Minibinder variants against a GRAM domain-containing protein

The target is a GRAM domain-containing protein from Actinomycetes: MGIWTREPTLDDGENVTWRRPANRTQGGRAVGGTLYLTSTRLRFEPNRMDALMGGRSWSAPRTSVTAVGTEARTGGLFDGGMRNRLRVDLREGAPELFVVGKLDETIETLRAALG

The starting binder is: PMYMSKDDMVNQIANYYLLFAKKGEPKKAKGLAAYLAKVMKAPDDYEVEEEKYEDIMDDIESQ

The predicted pose of the binder on its target:
Amino acid sequence: MGIWTREPTLDDGENVTWRRPANRTQGGRAVGGTLYLTSTRLRFEPNRMDALMGGRSWSAPRTSVTAVGTEARTGGLFDGGMRNRLRVDLREGAPELFVVGKLDETIETLRAALG
Amino acid sequence: PMYMSKDDMVNQIANYYLLFAKKGEPKKAKGLAAYLAKVMKAPDDYEVEEEKYEDIMDDIESQ
Repeated sequence: MGIWTREPTLDDGENVTWRRPANRTQGGRAVGGTLYLTSTRLRFEPNRMDALMGGRSWSAPRTSVTAVGTEARTGGLFDGGMRNRLRVDLREGAPELFVVGKLDETIETLRAALG
Repeated sequence: PMYMSKDDMVNQIANYYLLFAKKGEPKKAKGLAAYLAKVMKAPDDYEVEEEKYEDIMDDIESQ
């Protein structure tokens, strides 16, 4: 049992095609969880502990993603800002930021899938 | 299998340490501090299989 990892609730016919551990910037902290690319959406699920601490699930339709790139580090200690982050730009709303391993490869994978 | 990078682990463990220290969970906080120290000493390209990382974190949380 992955006591930490929480599976997303998927729509009928929706399939996960890629997943990667990630820390999503939510307010002043980085929320630990997993970033999922599905047939229809980009989704983030906090792990169990982060959900208990107020970390929130997030998702957006694939078609609402306008760009995938890098957000330069800011020096923030607890929000993930000590490292360059994955930036997901959306048609509406603020960009989403994620600490991910192998950032350049992750960007290439997401651009290829979303592009 | 998925892998947790050093960056992933440091961010998560540090945040959990602060939370458990603030909540008054000293055994869990002590375990997290020890694990954080180990991960921070590792090379920058250090990674751990997600399942192994989860087992370690489960053990610490169960204290």

All structures and outcomes here are computed predictions, and none is confirmed by experiment.

The first variant has glutamine in place of Met2, a binder loop residue that rests against the target's Arg19, Arg20 and Pro21. Predicted binding shows essentially no change, so the start remains the parent sequence, on which the next variant is built. Gln2 loses the Arg20 contact but hydrogen-bonds to the Arg19 backbone, perhaps an even trade.

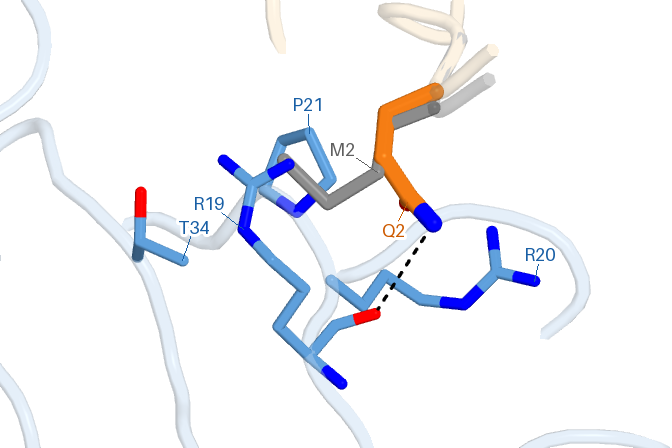
Glutamine (orange) in place of Met2 (gray), with target Arg19, Arg20, Pro21 and Thr34 in blue. Only one of the repeated predictions is pictured each time, with dashes for its possible hydrogen bonds; only those that persist from model to model count as bonds in the text.

Leucine goes in place of Phe20, which reaches from the binder's first helix to target Met49. Versus the parent sequence, this variant is probably the weaker binder, and it is dropped. Its placement on the target is uncertain, so a need for the larger aromatic side chain is only an inference.

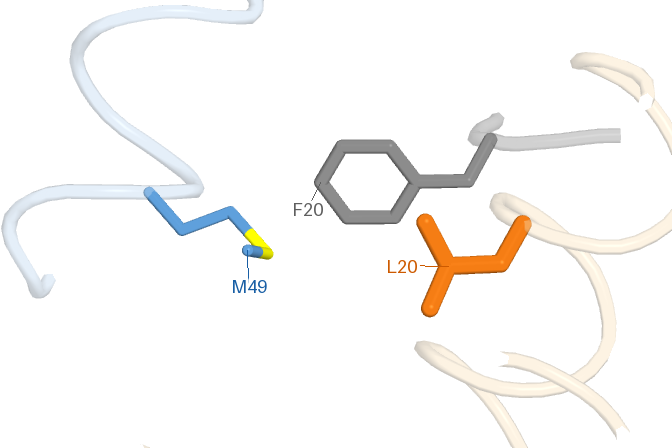
Leucine in place of Phe20, with target Met49.

One variant pairs glutamine in place of Asp8 with asparagine in place of Asp58. Asp8, in the first helix, only grazes the target around Pro21, Asn23 and Val99, while Asp58, in the third, touches target Ile3. With both substitutions, the target is predicted to be engaged far better, and this becomes the parent sequence. Gln8 settles against Pro21, Asn23 and Val99, hydrogen-bonding to the first two, and Asn58 hydrogen-bonds to target Trp4. Binder Asn11 gains hydrogen bonds to target Asn23 and Leu77. Neutral amides may be easier to bury than carboxylates, but neither substitution can be credited alone.

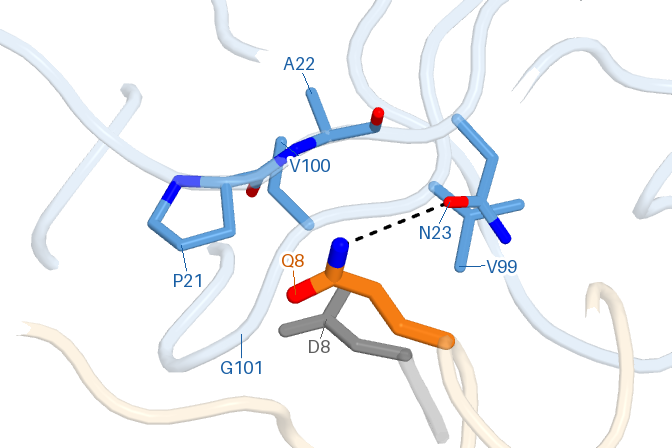
Glutamine in place of Asp8, with target Pro21, Asn23 and Val99.

Arginine in place of Lys22 alters a first-helix position with no lasting target contact. It has no appreciable effect on predicted binding and is not kept. Arginine also finds no steady partner, which likely explains the tie.

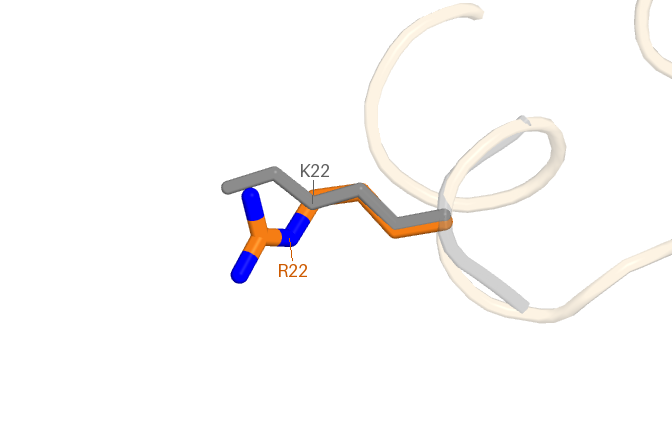
Arginine in place of Lys22, with no target residue near enough to show.

Histidine goes in place of Gln12, a first-helix residue that hydrogen-bonds to target Asn23 and lies against Gly32. Modelled binding is judged equivalent, and the parent sequence stands. His12 instead touches target Trp4 and hydrogen-bonds to Asp50, so new contacts may offset the lost ones.

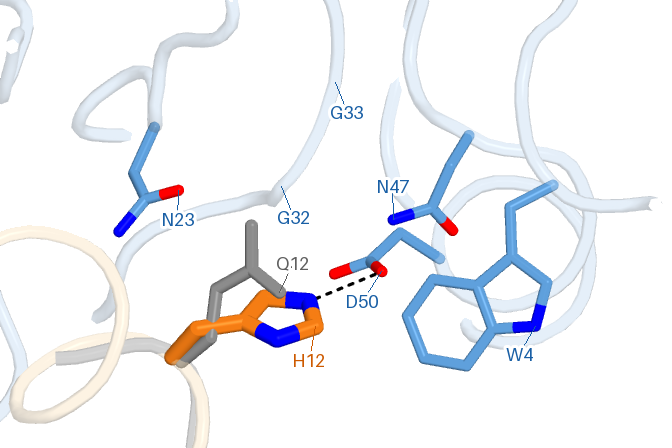
Histidine in place of Gln12, with target Trp4, Asn23, Gly32 and Asp50.

Here the binder carries phenylalanine in place of Glu61, a third-helix residue touching target Met49. It outperforms the parent sequence in predicted binding and is carried forward. The ring contacts both Trp4 and Met49 of the target, a nonpolar pair that plausibly suits it better than a carboxylate.

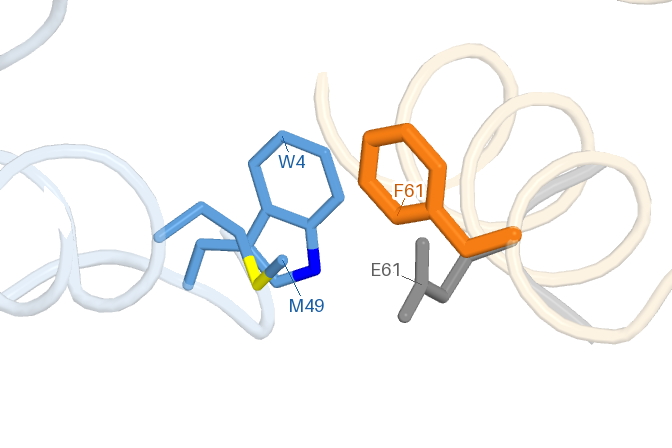
Phenylalanine in place of Glu61, with target Trp4 and Met49.

Threonine goes in place of Ser5, a binder strand residue that skims target Val100 and Gly101. The prediction is an improvement on the parent sequence, and threonine stays. Thr5 itself only brushes Gly101, but binder Gln8 gains hydrogen bonds to the target backbone at Pro21 and Val99 while losing one to Asn23. The branched side chain may act indirectly, by steadying the strand.

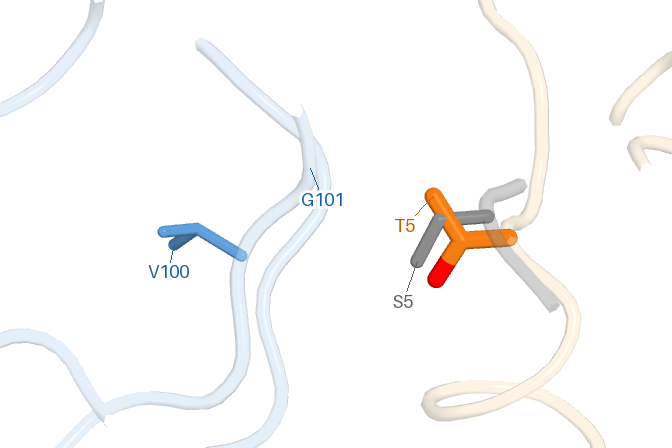
Threonine in place of Ser5, with target Val100 and Gly101.

Phenylalanine in place of Leu19 enlarges a first-helix residue lying against target Met53. This variant is predicted to be about as good a binder as the parent sequence, which is retained. Phe19 keeps that contact and binder Phe20 joins it, but Gln8 loses its bond to target Val99. Leucine seems to supply enough nonpolar surface.

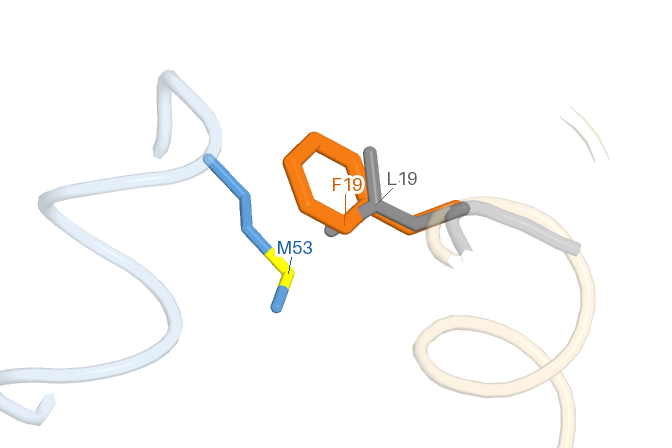
Phenylalanine in place of Leu19, with target Met53.

Isoleucine goes in place of Glu54, a third-helix residue that lies along target Gly2, Ile3 and Trp4 and hydrogen-bonds to the backbone of the latter two. The target is expected to be engaged less well, so glutamate stays. Ile54 touches only Trp4, and its inability to form those hydrogen bonds is the likely cost.

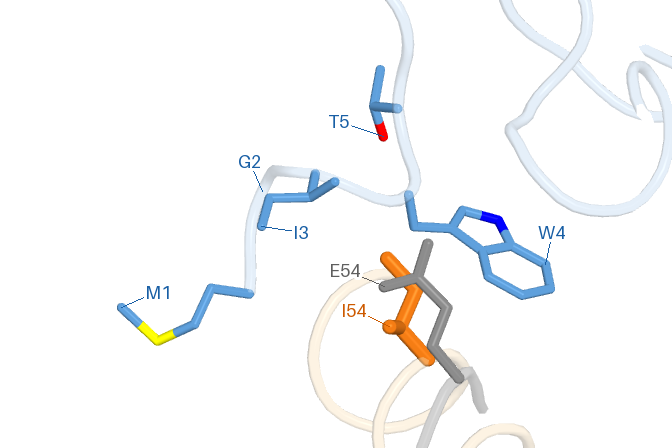
Isoleucine in place of Glu54, with target Gly2, Ile3 and Trp4.

Tyrosine in place of Gln12 comes with valine in place of Ala14, both in the first helix. Gln12 contacts target Asn23 and Gly32, and Ala14 sits against target Leu77 and Phe78. Together the substitutions severely impair predicted binding and are discarded. No reliable arrangement of the complex emerges. Either larger side chain might crowd the interface, but their effects cannot be separated.

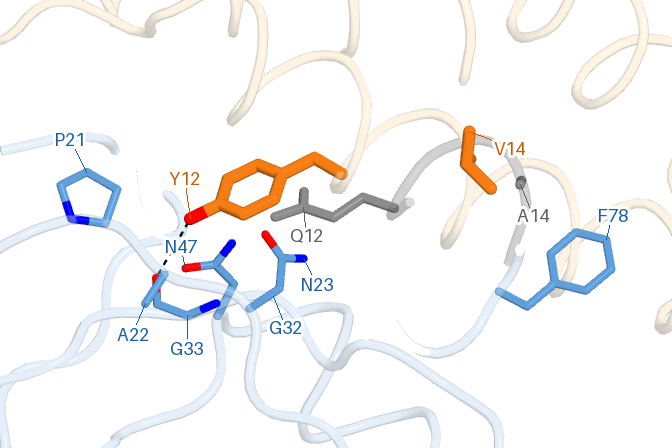
Tyrosine in place of Gln12 and valine in place of Ala14, with target Asn23, Gly32 and Phe78.

Arginine goes in place of Tyr16, which extends from the first helix to target Trp4, Met49, Asp50 and Met53 and hydrogen-bonds to Asp50. Computed binding is judged comparable, and tyrosine remains. Arg16 keeps both methionine contacts and forms a salt bridge with Asp50, which may compensate for losing Trp4.

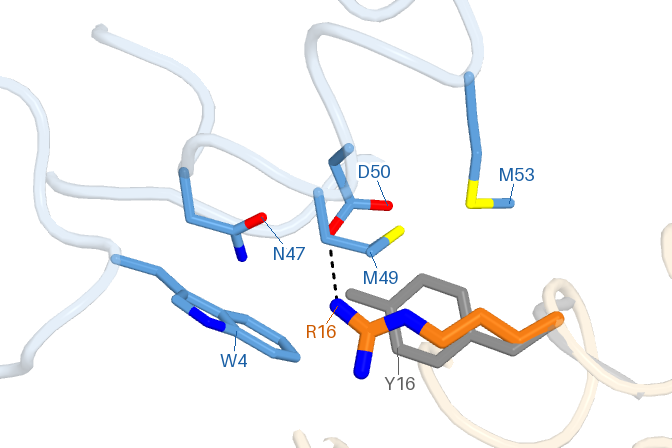
Arginine in place of Tyr16, with target Trp4, Met49, Asp50 and Met53.

This variant carries leucine in place of Glu50, a third-helix residue that touches target Gly2 and hydrogen-bonds to its backbone. It roughly matches the parent sequence in predicted binding and is not adopted. Leu50 keeps the contact without the hydrogen bond, suggesting that this bond contributes little.

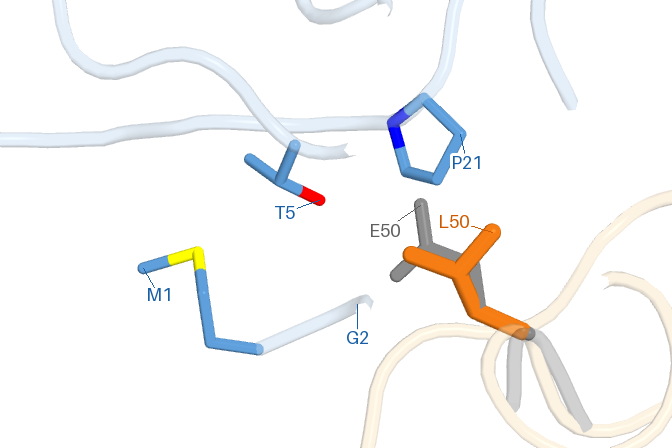
Leucine in place of Glu50, with target Met1, Gly2, Thr5 and Pro21.

Glutamine in place of Asp7 accompanies phenylalanine in place of Gln8. In the parent sequence's first helix, Asp7 forms a salt bridge with target Arg83, and Gln8 hydrogen-bonds to the target backbone at Pro21 and Val99. The prediction is a large regression, and neither is kept. Gln7 still touches Arg83 without the salt bridge, while Phe8 lies against Pro21 and its neighbors without those two bonds. Binder Asn11 and Gln12 also lose their bonds to target Asn23. The disrupted polar network is the likely cause, though each substitution's share is unknown.

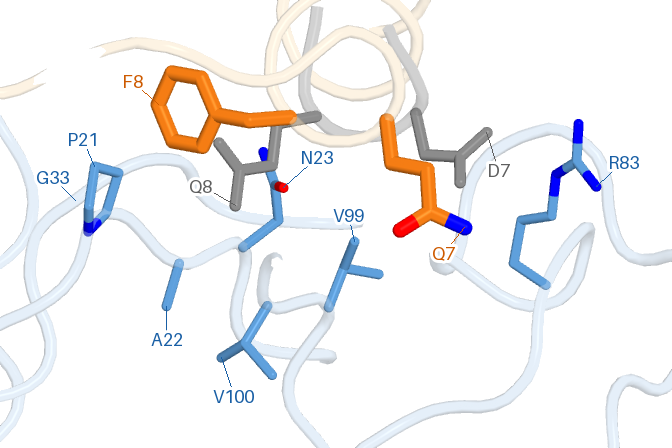
Glutamine in place of Asp7 and phenylalanine in place of Gln8, with target Pro21, Asn23, Arg83 and Val99.

Histidine in place of Gln8 changes only the residue bridging target Pro21 and Val99. Versus the parent sequence, this variant is predicted to be a far weaker binder and is set aside. His8 still bonds to both backbones, but its packing shifts from target Asn23 toward Val99 and Val100, and binder Asn11 loses its bond to Asn23. A rigid ring may fit less well than a flexible amide, although the contacts hardly explain so large a drop.

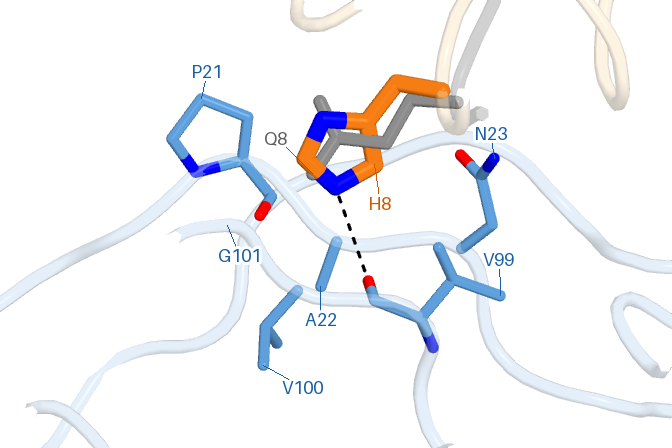
Histidine in place of Gln8, with target Pro21, Asn23, Val99 and Val100.

Glutamate goes in place of Asn58, which leans on target Trp4 from the third helix and hydrogen-bonds to it. The target is predicted to be engaged worse, so asparagine stays. Glu58 keeps both interactions, but binder Tyr16 loses contact with Trp4. The longer side chain may disturb packing around the tryptophan.

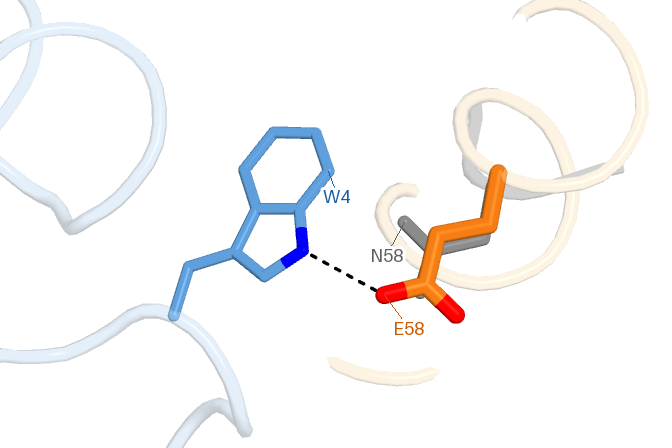
Glutamate in place of Asn58, with target Trp4.

Leucine in place of Met4 changes a binder strand residue that scarcely reaches target Pro21. The substitution improves predicted binding and enters the parent sequence. Leu4 rests against Pro21, and binder Phe20 gains contact with target Met53. The branched, less flexible side chain probably fits the proline ring more snugly.

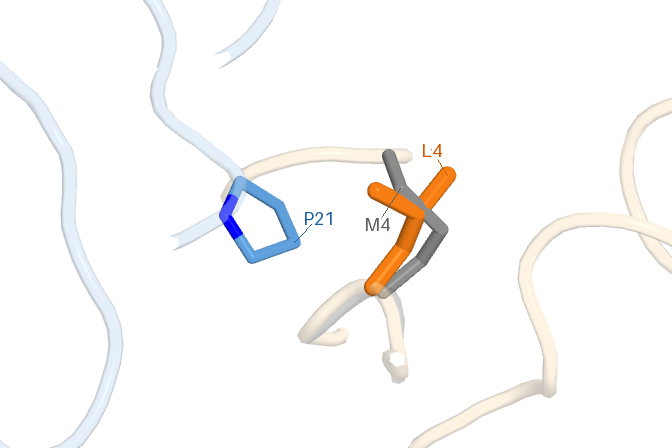
Leucine in place of Met4, with target Pro21.

Lysine in place of Asp55 is combined with aspartate in place of Asn58, both in the third helix. Asp55 only grazes target Ile3, while Asn58 hydrogen-bonds to target Trp4. Modelled binding is judged about equal, leaving the parent sequence unchanged. Lys55 now lies against Ile3, and Asp58 preserves the Trp4 interactions. A short acidic residue thus seems tolerable at position 58, at least alongside this lysine.

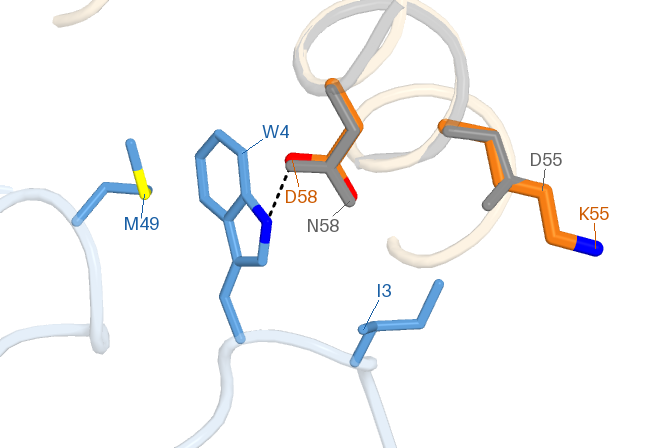
Lysine in place of Asp55 and aspartate in place of Asn58, with target Ile3, Trp4 and Met49.

Here the binder's strand carries serine in place of Thr5, which lightly touches target Gly101. The variant underperforms the parent sequence in predicted binding, so threonine is retained. Ser5 makes little contact itself, but binder Gln8 loses its bond to target Val99, again suggesting that threonine helps position its neighbors.

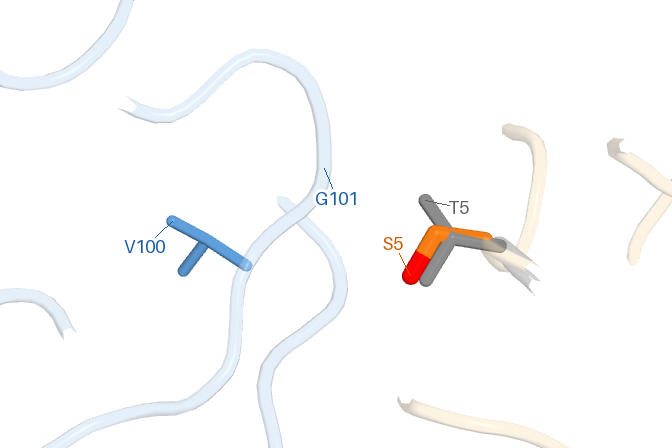
Serine in place of Thr5, with target Val100 and Gly101.

The best design carries Leu4, Thr5, Gln8, Asn58 and Phe61, has a confidently modelled interface, and is predicted to bind far better than the start: PMYLTKDQMVNQIANYYLLFAKKGEPKKAKGLAAYLAKVMKAPDDYEVEEEKYEDIMNDIFSQ

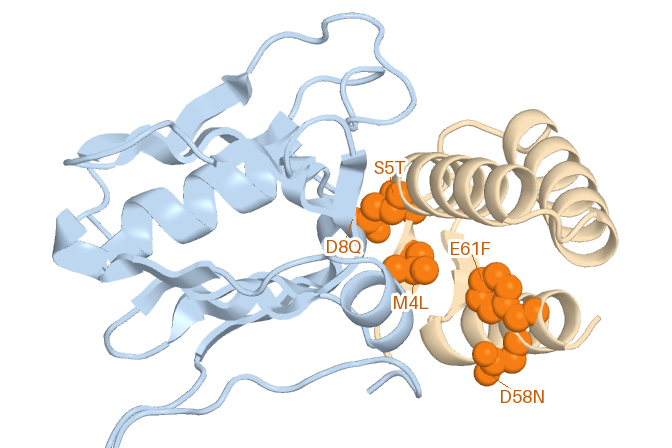
The final complex, with the target pale blue, the binder pale orange and the side chains that differ from the start as orange spheres.

The predictions favor a binder whose first helix offers a polar network. Gln8 bonds to the target backbone at Pro21 and Val99, binder Asn11 and Gln12 meet target Asn23, and binder Asp7 pairs with target Arg83. On the binder's strand, they favor leucine at position 4 against target Pro21 and threonine at position 5.

Around target Trp4, Met49 and Met53, they favor large side chains with nonpolar surface, supplied by binder Tyr16, Leu19, Phe20 and Phe61. This region also calls for hydrogen bonds, from binder Glu54 to the target backbone and from a short polar residue at position 58 to target Trp4. Binder positions 2, 16, 19, 22 and 50 tolerate the alternatives tried, as does position 12 with histidine. The predictions disfavor rings at position 8, leucine at 20, isoleucine at 54, glutamate at 58, and enlarging positions 12 and 14 together.